Designing a nanobody against MSS4

The site on the guanine nucleotide exchange factor MSS4 from Homalodisca liturata mixes nonpolar side chains with acidic loops and exposed backbone. A binder has to cover the oily surface while giving new partners to the polar groups it takes away from water.

Target sequence: MSGNNDLNSTVDVQSLIEEGKNKQTVFCIQCPSKILCKGVGHYKEIEFSLPNAGPKKIGSEGGVDKEVLKDYWQVDNIYDFENIGYSNTVDGHKYLICADCEVGPLGWQNLETKASYLAVARVKYGD

Starting nanobody (VHH, 123 residues): QVQLVESGGGLAKPGGSLRLSCVATGTLSSRGLKGWYRQAPGKDRELVAEIFRNGFAIYADSVKGRFTISRDDAKNAVYLQMSDLKSEDTAVYYCNIRRGLGRNRAGDSEDYWGQGTRVTVSS

The two are predicted to dock like this:
């Protein structure tokens, strides 16, 4: 389904899910890097506050521009990513970034469980 | 092939300021997360600040509001502006570049460290 994120305010996340997994290949929001093959990520509804991935807003020095997101592709084995990078640890988690262009955060990793959560809204889809 | 060179350390008074610089040379590109860590005597190395390519920064709670990390990709440099220094900030400060790896690069990050620059805060 081309352009899912172009319709992001109105797209039902269920259209991206097949048998609990990502229906389409997942790519970086900014560059052509492949992050997940079809069917590798398990859909998970879990709330987490992620910093925004775009340019920092003017006048937001000292303040953190964050967004609570609830829809993620869960990946338990980091070697199941085709391409992913991780930040250093902060407050019990790491942030995910694109290893090629370094845009992020694309998601987060729980250090107790080692599960990685790639935000459904912060990636592109294709075939 | 990668070298990280820190500078700007030294002696400061409480309440004072220092600016640390780190320049990457060799075959390392401007890519990779860049950060500052510190290690006080008898303690483990701890994160001070880390900056994403888009400018978003992570700070340890102990330095929030006092330290600012920045990057200059044209110079392969990362900076730490330290203000309102306290004796607890006394440590060796290390520059770090961390790169994540996916299926070919996930889980095995490549950490590159500088030699460190000493910051001493005393009255």
């Amino acid at each position: 389904m081309s352009g899912n994120n172009d319709l992001n305010s109105t797209v039902d996340v269920q259209s991206l899910i097949e048998e609990g997994k990502n229906k389409q290949t997942v790519f970086c929001i900014q560059c052509p890097s492949k992050i997940l093959c079809k069917g590798v990520g398990h859909y998970k509804e879990i709330e987490f506050s992620l910093p925004n991935a775009g340019p920092k807003k003017i006048g937001s020095e000292g303040g953190v521009d964050k967004e609570v997101l609830k829809d993620y592709w869960q990946v338990d084995n980091i070697y199941d990513f085709e391409n992913i990078g991780y930040s250093n640890t902060v407050d019990g988690h790491k942030y995910l970034i694109c290893a090629d262009c370094e845009v992020g955060p694309l998601g987060w990793q729980n250090l107790e469980t080692k599960a990685s959560y790639l935000a459904v809204a912060r990636v592109k889809y294709g075939d | 092939q990668v070298q990280l060179v820190e500078s700007g350390g030294g002696l400061a008074k409480p309440g004072g300021s220092l600016r640390l610089s780190c320049v990457a040379t060799g075959t390392l590109s401007s890519r990779g997360l860049k950060g500052w860590y510190r290690q006080a005597p008898g303690k483990d190395r701890e994160l001070v600040a880390e900056i994403f390519r888009n400018g978003f920064a992570i700070y340890a709670d102990s330095v929030k509001g006092r330290f600012t990390i920045s990057r200059d990709d044209a110079k392969n440099a990362v900076y730490l502006q330290m203000s309102d220094l306290k004796s607890e900030d006394t440590a060796v400060y290390y520059c770090n570049i961390r790169r994540g790896l996916g299926r070919n690069r996930a889980g095995d990050s490549e950490d590159y460290w500088g030699q460190g620059t000493r910051v001493t805060v005393s009255s």

All structures and outcomes here are computed, and none comes from an assay. Residues are numbered sequentially along each chain, not by an antibody scheme. Each trial makes one replacement in the parent, meaning the best binder design so far.

1. N54D changes a CDR2 asparagine that hydrogen-bonds to the backbone of target A53, G54 and G104. Does the variant outperform the parent at binding? Prediction: No, it underperforms, and N54 stays. No reliable bound arrangement emerges. Aspartate cannot donate hydrogen bonds as the amide does, and its charge probably suits this acidic site poorly.

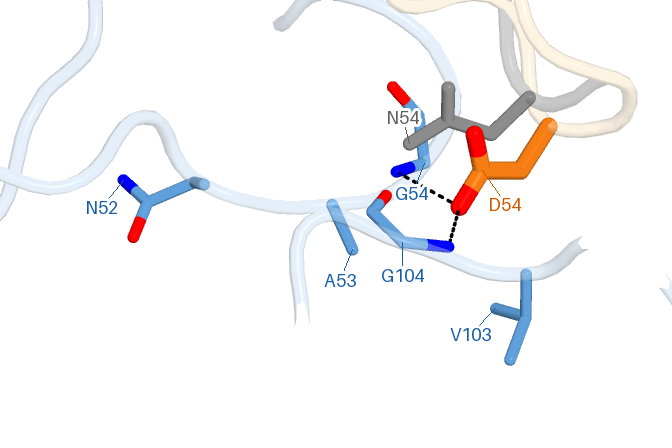
N54D, with the old side chain in gray, the new one in orange, and target N52, A53, G54, V103 and G104 in blue. Dashes in these pictures mark polar contacts in a single prediction; the description keeps to bonds found in a majority of the models.

2. A106Y enlarges a CDR3 alanine that rests against target I78. Claim: this variant is a better binder than the parent. Agree or disagree? Prediction: Disagree; it is about equal, and A106 stays. The tyrosine finds no lasting partner, which suggests that the I78 contact matters little.

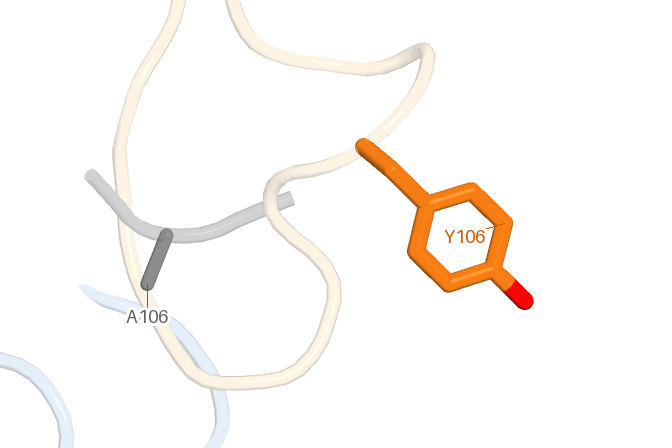
A106Y, with the old binder laid onto the new pose and no target residue near enough to draw.

3. L33T replaces a CDR1 leucine lying against target S87 and I97. Does it confer improved recognition of the target? Prediction: No, recognition worsens, and the parent stands. The variant cannot be placed with confidence. Threonine is shorter and more polar, so it probably covers the nonpolar I97 less well.

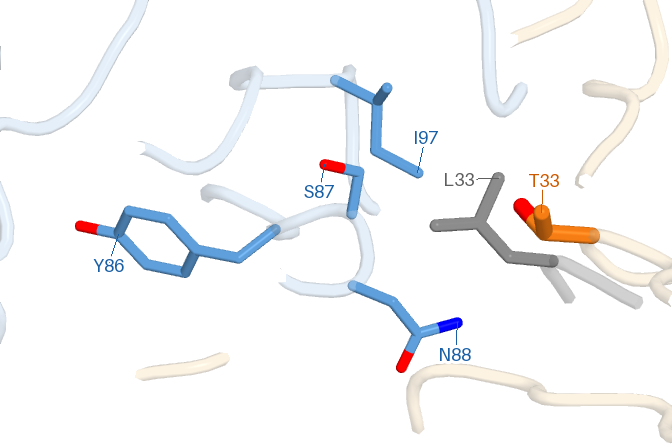
L33T beside target Y86, S87, N88 and I97.

4. I58M alters a CDR2 isoleucine that touches target V90 and Y95. True or false: the variant binds less tightly than the parent? Prediction: True, it binds less tightly, so I58 remains. Its position on the target is uncertain. Flexible methionine may fit this nonpolar patch less snugly than branched isoleucine.

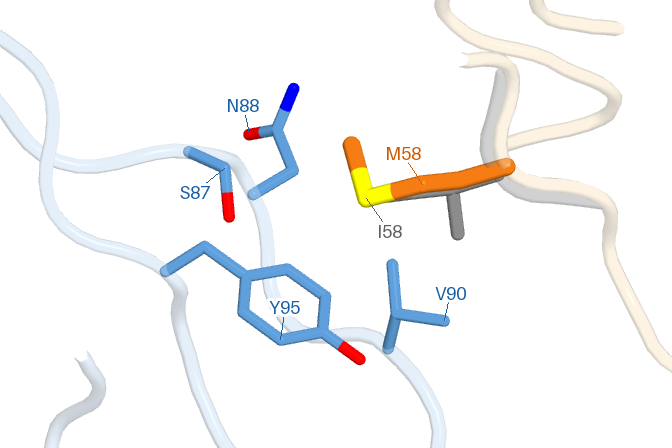
I58M beside target S87, N88, V90 and Y95.

5. S30R puts a positive charge in CDR1, where serine only grazes target E102. Does the variant outperform the parent? Prediction: No, they perform alike, and S30 stays. The arginine makes no persistent contact. Elsewhere, binder I58 gains contact with target N88, while binder R103 loses its packing and salt bridge with target E82.

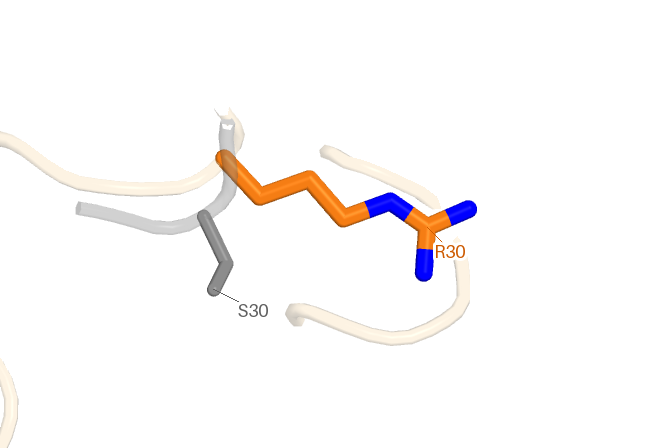
S30R, with no target residue near enough to draw.

6. S109Y replaces a CDR3 serine that has no stable contact with the target. Claim: this variant is a better binder than the parent. Agree or disagree? Prediction: Agree, it binds better and becomes the parent. Y109 lies against target Y86 and hydrogen-bonds to its backbone, so the longer reach probably supplies a new anchor. Other shifts may contribute: binder K64 forms a salt bridge with target D91 and binder I58 meets target N88, while binder L33 and Y37 lose packing against target S87 and N88, respectively.

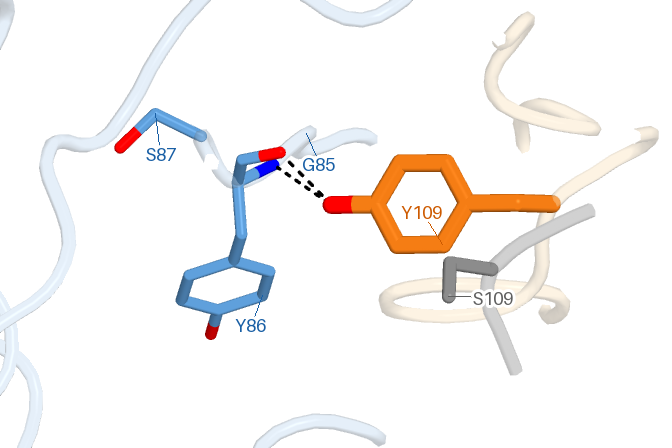
S109Y beside target G85, Y86 and S87.

7. R103S shortens a CDR3 arginine whose backbone now hydrogen-bonds to target N83. Does it improve recognition? Prediction: No; recognition is essentially unaffected, and R103 stays. Serine only brushes target S33, E82, N83 and D100. The arginine's charge appears to add little, despite the nearby acids.

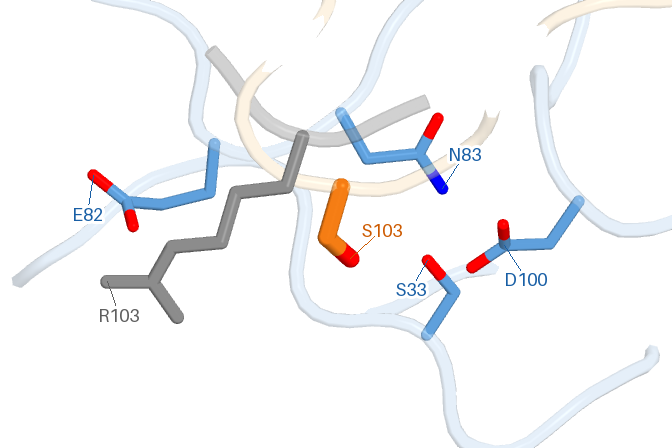
R103S beside target S33, E82, N83 and D100.

8. F52W enlarges a CDR2 ring seated against target S87, Y95, I97, G104 and P105. True or false: the variant binds less tightly than the parent? Prediction: False; it binds more tightly, and W52 is carried forward with Y109. Tryptophan touches the same residues, so its broader ring probably fills this largely nonpolar surface more completely.

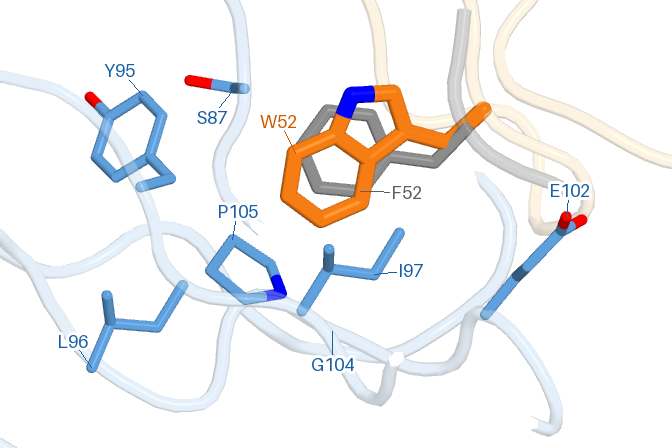
F52W among target S87, Y95, I97, G104 and P105.

9. Y109I replaces the CDR3 tyrosine, which in this parent rests on target G85 and Y86 and hydrogen-bonds to the Y86 backbone. Does the variant outperform the parent? Prediction: No, it underperforms, and Y109 stays. Isoleucine holds no lasting contact and the binder shifts. Binder N54 loses its bond to target G104, although binder Y37 regains packing against target N88. Losing the ring and hydroxyl probably removes the anchor.

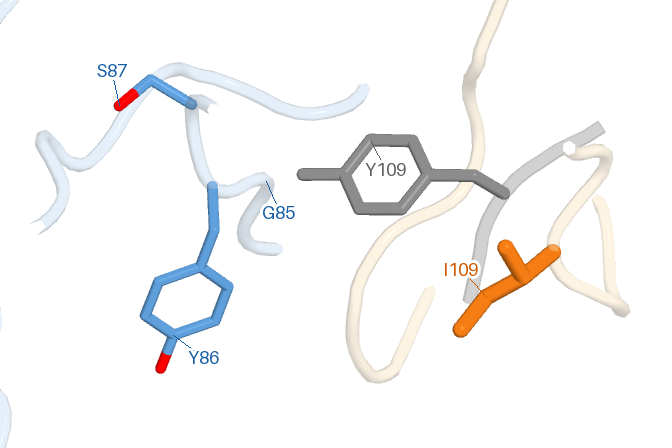
Y109I beside target G85, Y86 and S87.

10. F56N puts a small amide in place of a CDR2 ring that contacts target P51, Y95 and P105. Claim: this variant is a better binder than the parent. Agree or disagree? Prediction: Disagree; it binds far worse, and F56 stays. No dependable complex emerges. Proline and tyrosine rings offer nonpolar faces that asparagine is probably too small and polar to cover.

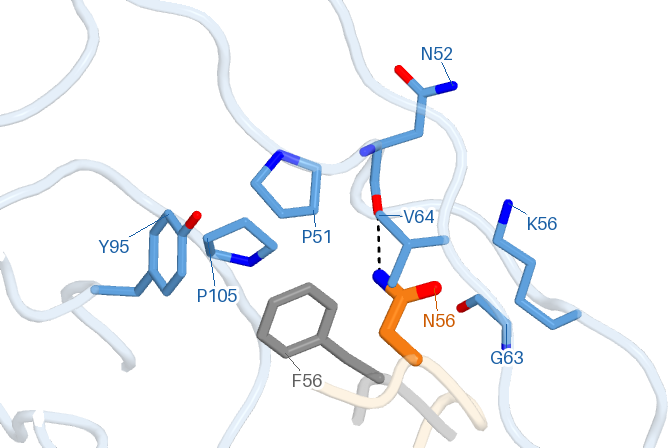
F56N with nearby target residues, including P51, Y95 and P105.

11. Y109V puts valine where the CDR3 tyrosine meets target G85 and Y86 and bonds to the latter's backbone. Does it confer improved recognition? Prediction: No, recognition worsens, and the parent is unchanged. Like isoleucine, valine finds no stable partner. Nonpolar character alone seems insufficient, though these trials do not separate the value of the ring from that of its hydroxyl.

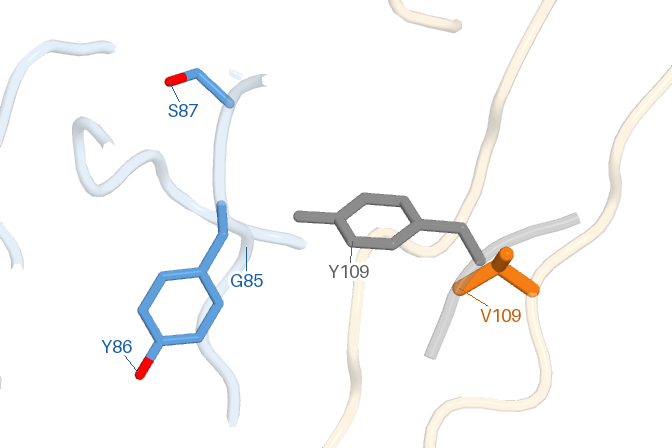
Y109V beside target G85, Y86 and S87.

12. F56Y adds a hydroxyl to the CDR2 ring lying against target P51, Y95 and P105. True or false: the variant binds less tightly than the parent? Prediction: True, it binds far less tightly, so F56 remains. Tyrosine keeps target P51 and reaches V64, but leaves Y95 and P105; binder L33 meanwhile gains contact with target I97. The hydroxyl may be hard to accommodate in the original seat. Together with F56N, this suggests that the position needs a wholly nonpolar side chain.

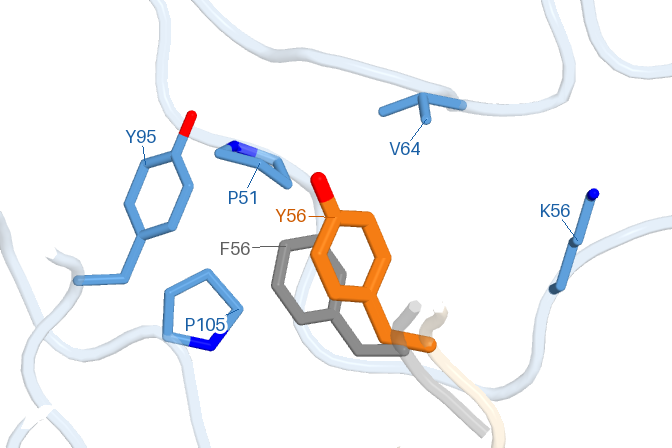
F56Y beside target P51, K56, V64, Y95 and P105.

13. G32H adds a side chain to a CDR1 glycine whose backbone hydrogen-bonds to target E102. Does the variant outperform the parent? Prediction: No, it underperforms by a wide margin, and G32 stays. With no trustworthy placement, contacts cannot show why. Histidine may crowd the interface or disfavor a backbone shape that glycine allows.

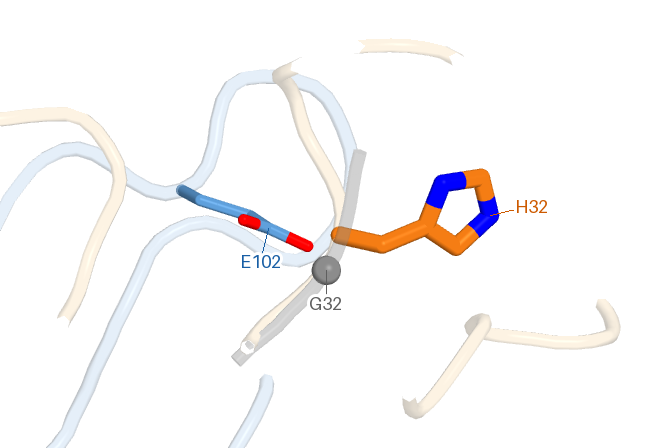
G32H beside target E102.

14. I58F brings a ring to the CDR2 position that now touches target N88, V90 and Y95. Claim: this variant is a better binder than the parent. Agree or disagree? Prediction: Disagree; it binds worse, and I58 stays. Phenylalanine keeps V90 and Y95, but both it and binder L47 lose target N88. Binder F56 trades target P51 and Y95 for N52, and new contacts from binder R31 and L33 apparently do not compensate. As with methionine, a different shape seems to fit less well, here disturbing its neighbors.

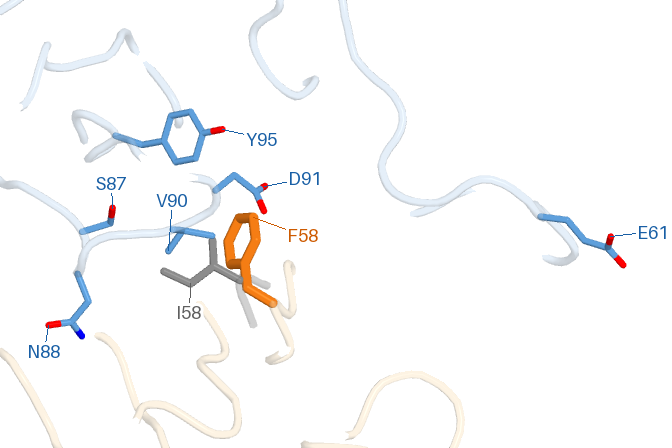
I58F with nearby target residues, including N88, V90 and Y95.

15. E50L replaces a CDR2 glutamate that lies against target N88 and hydrogen-bonds to its side chain and backbone. Does it improve recognition? Prediction: No, recognition worsens greatly, and E50 stays. The variant has no convincing bound position. Leucine cannot accept those bonds, which probably leaves polar groups on N88 covered but unpaired.

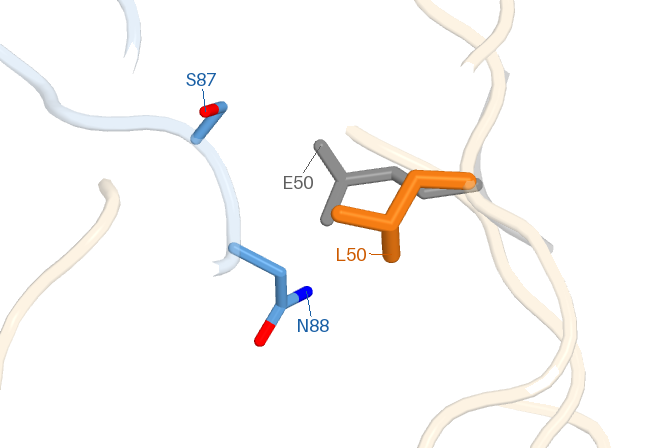
E50L, with the variant laid onto the earlier design's pose, beside target S87 and N88.

16. L33I moves the branch point of a CDR1 side chain that now only skims target Y86, S87, I97 and E102. True or false: the variant binds less tightly than the parent? Prediction: False; it binds far more tightly and becomes the parent. I33 settles against target I97, while binder R98 loses a hydrogen bond to target N88. Threonine branches at the same point, so the benefit probably needs nonpolar bulk as well as shape. The contacts alone do not explain so large a gain.

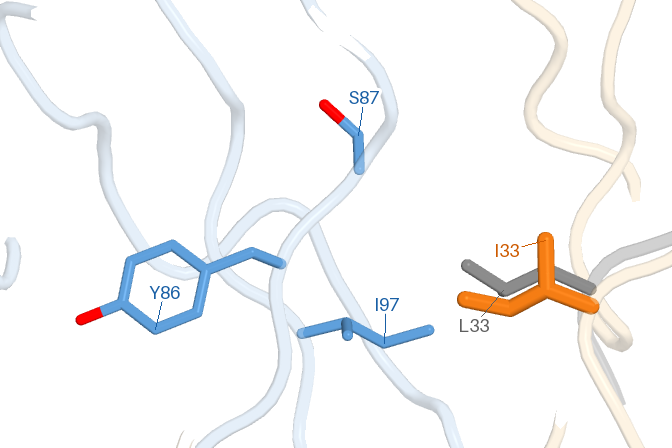
L33I beside target Y86, S87 and I97.

The best design overall carries L33I, F52W and S109Y. It has a confidently modelled interface and is predicted to bind far better than the starting nanobody.

Final sequence: QVQLVESGGGLAKPGGSLRLSCVATGTLSSRGIKGWYRQAPGKDRELVAEIWRNGFAIYADSVKGRFTISRDDAKNAVYLQMSDLKSEDTAVYYCNIRRGLGRNRAGDYEDYWGQGTRVTVSS

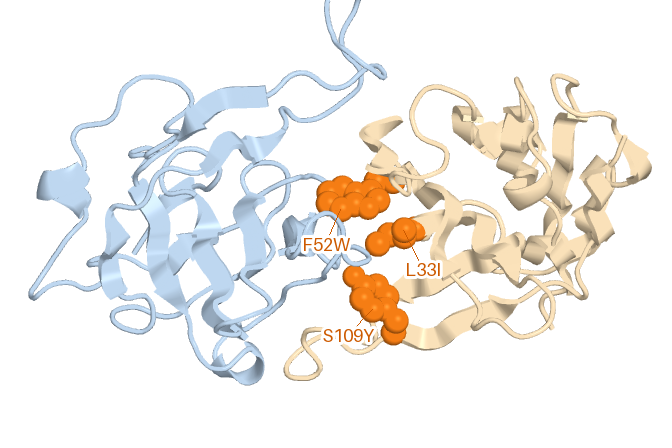
The whole final complex, with the target in pale blue, the binder in pale orange, and the side chains changed by L33I, F52W and S109Y as orange spheres.

For this target, the predictions favor a closely fitted nonpolar core. Binder W52 spreads a broad ring over target Y95, I97 and P105, and binder F56 sets a plain ring against target P51, Y95 and P105. Isoleucine is the best residue tried at binder position 33, facing target I97, and at position 58, facing target V90 and Y95.

Around that core they favor specific hydrogen bonds from binder to target: the E50 carboxylate to N88, the N54 amide to the G104 backbone, the G32 backbone to E102, and Y109 to the Y86 backbone. The replacements tried at binder positions 30, 103 and 106 make little predicted difference. The predictions argue against added polarity at binder positions 33 and 56, an acid at 54, bulk at 32, longer or larger side chains at 58, and aliphatic substitutes at 50 and 109.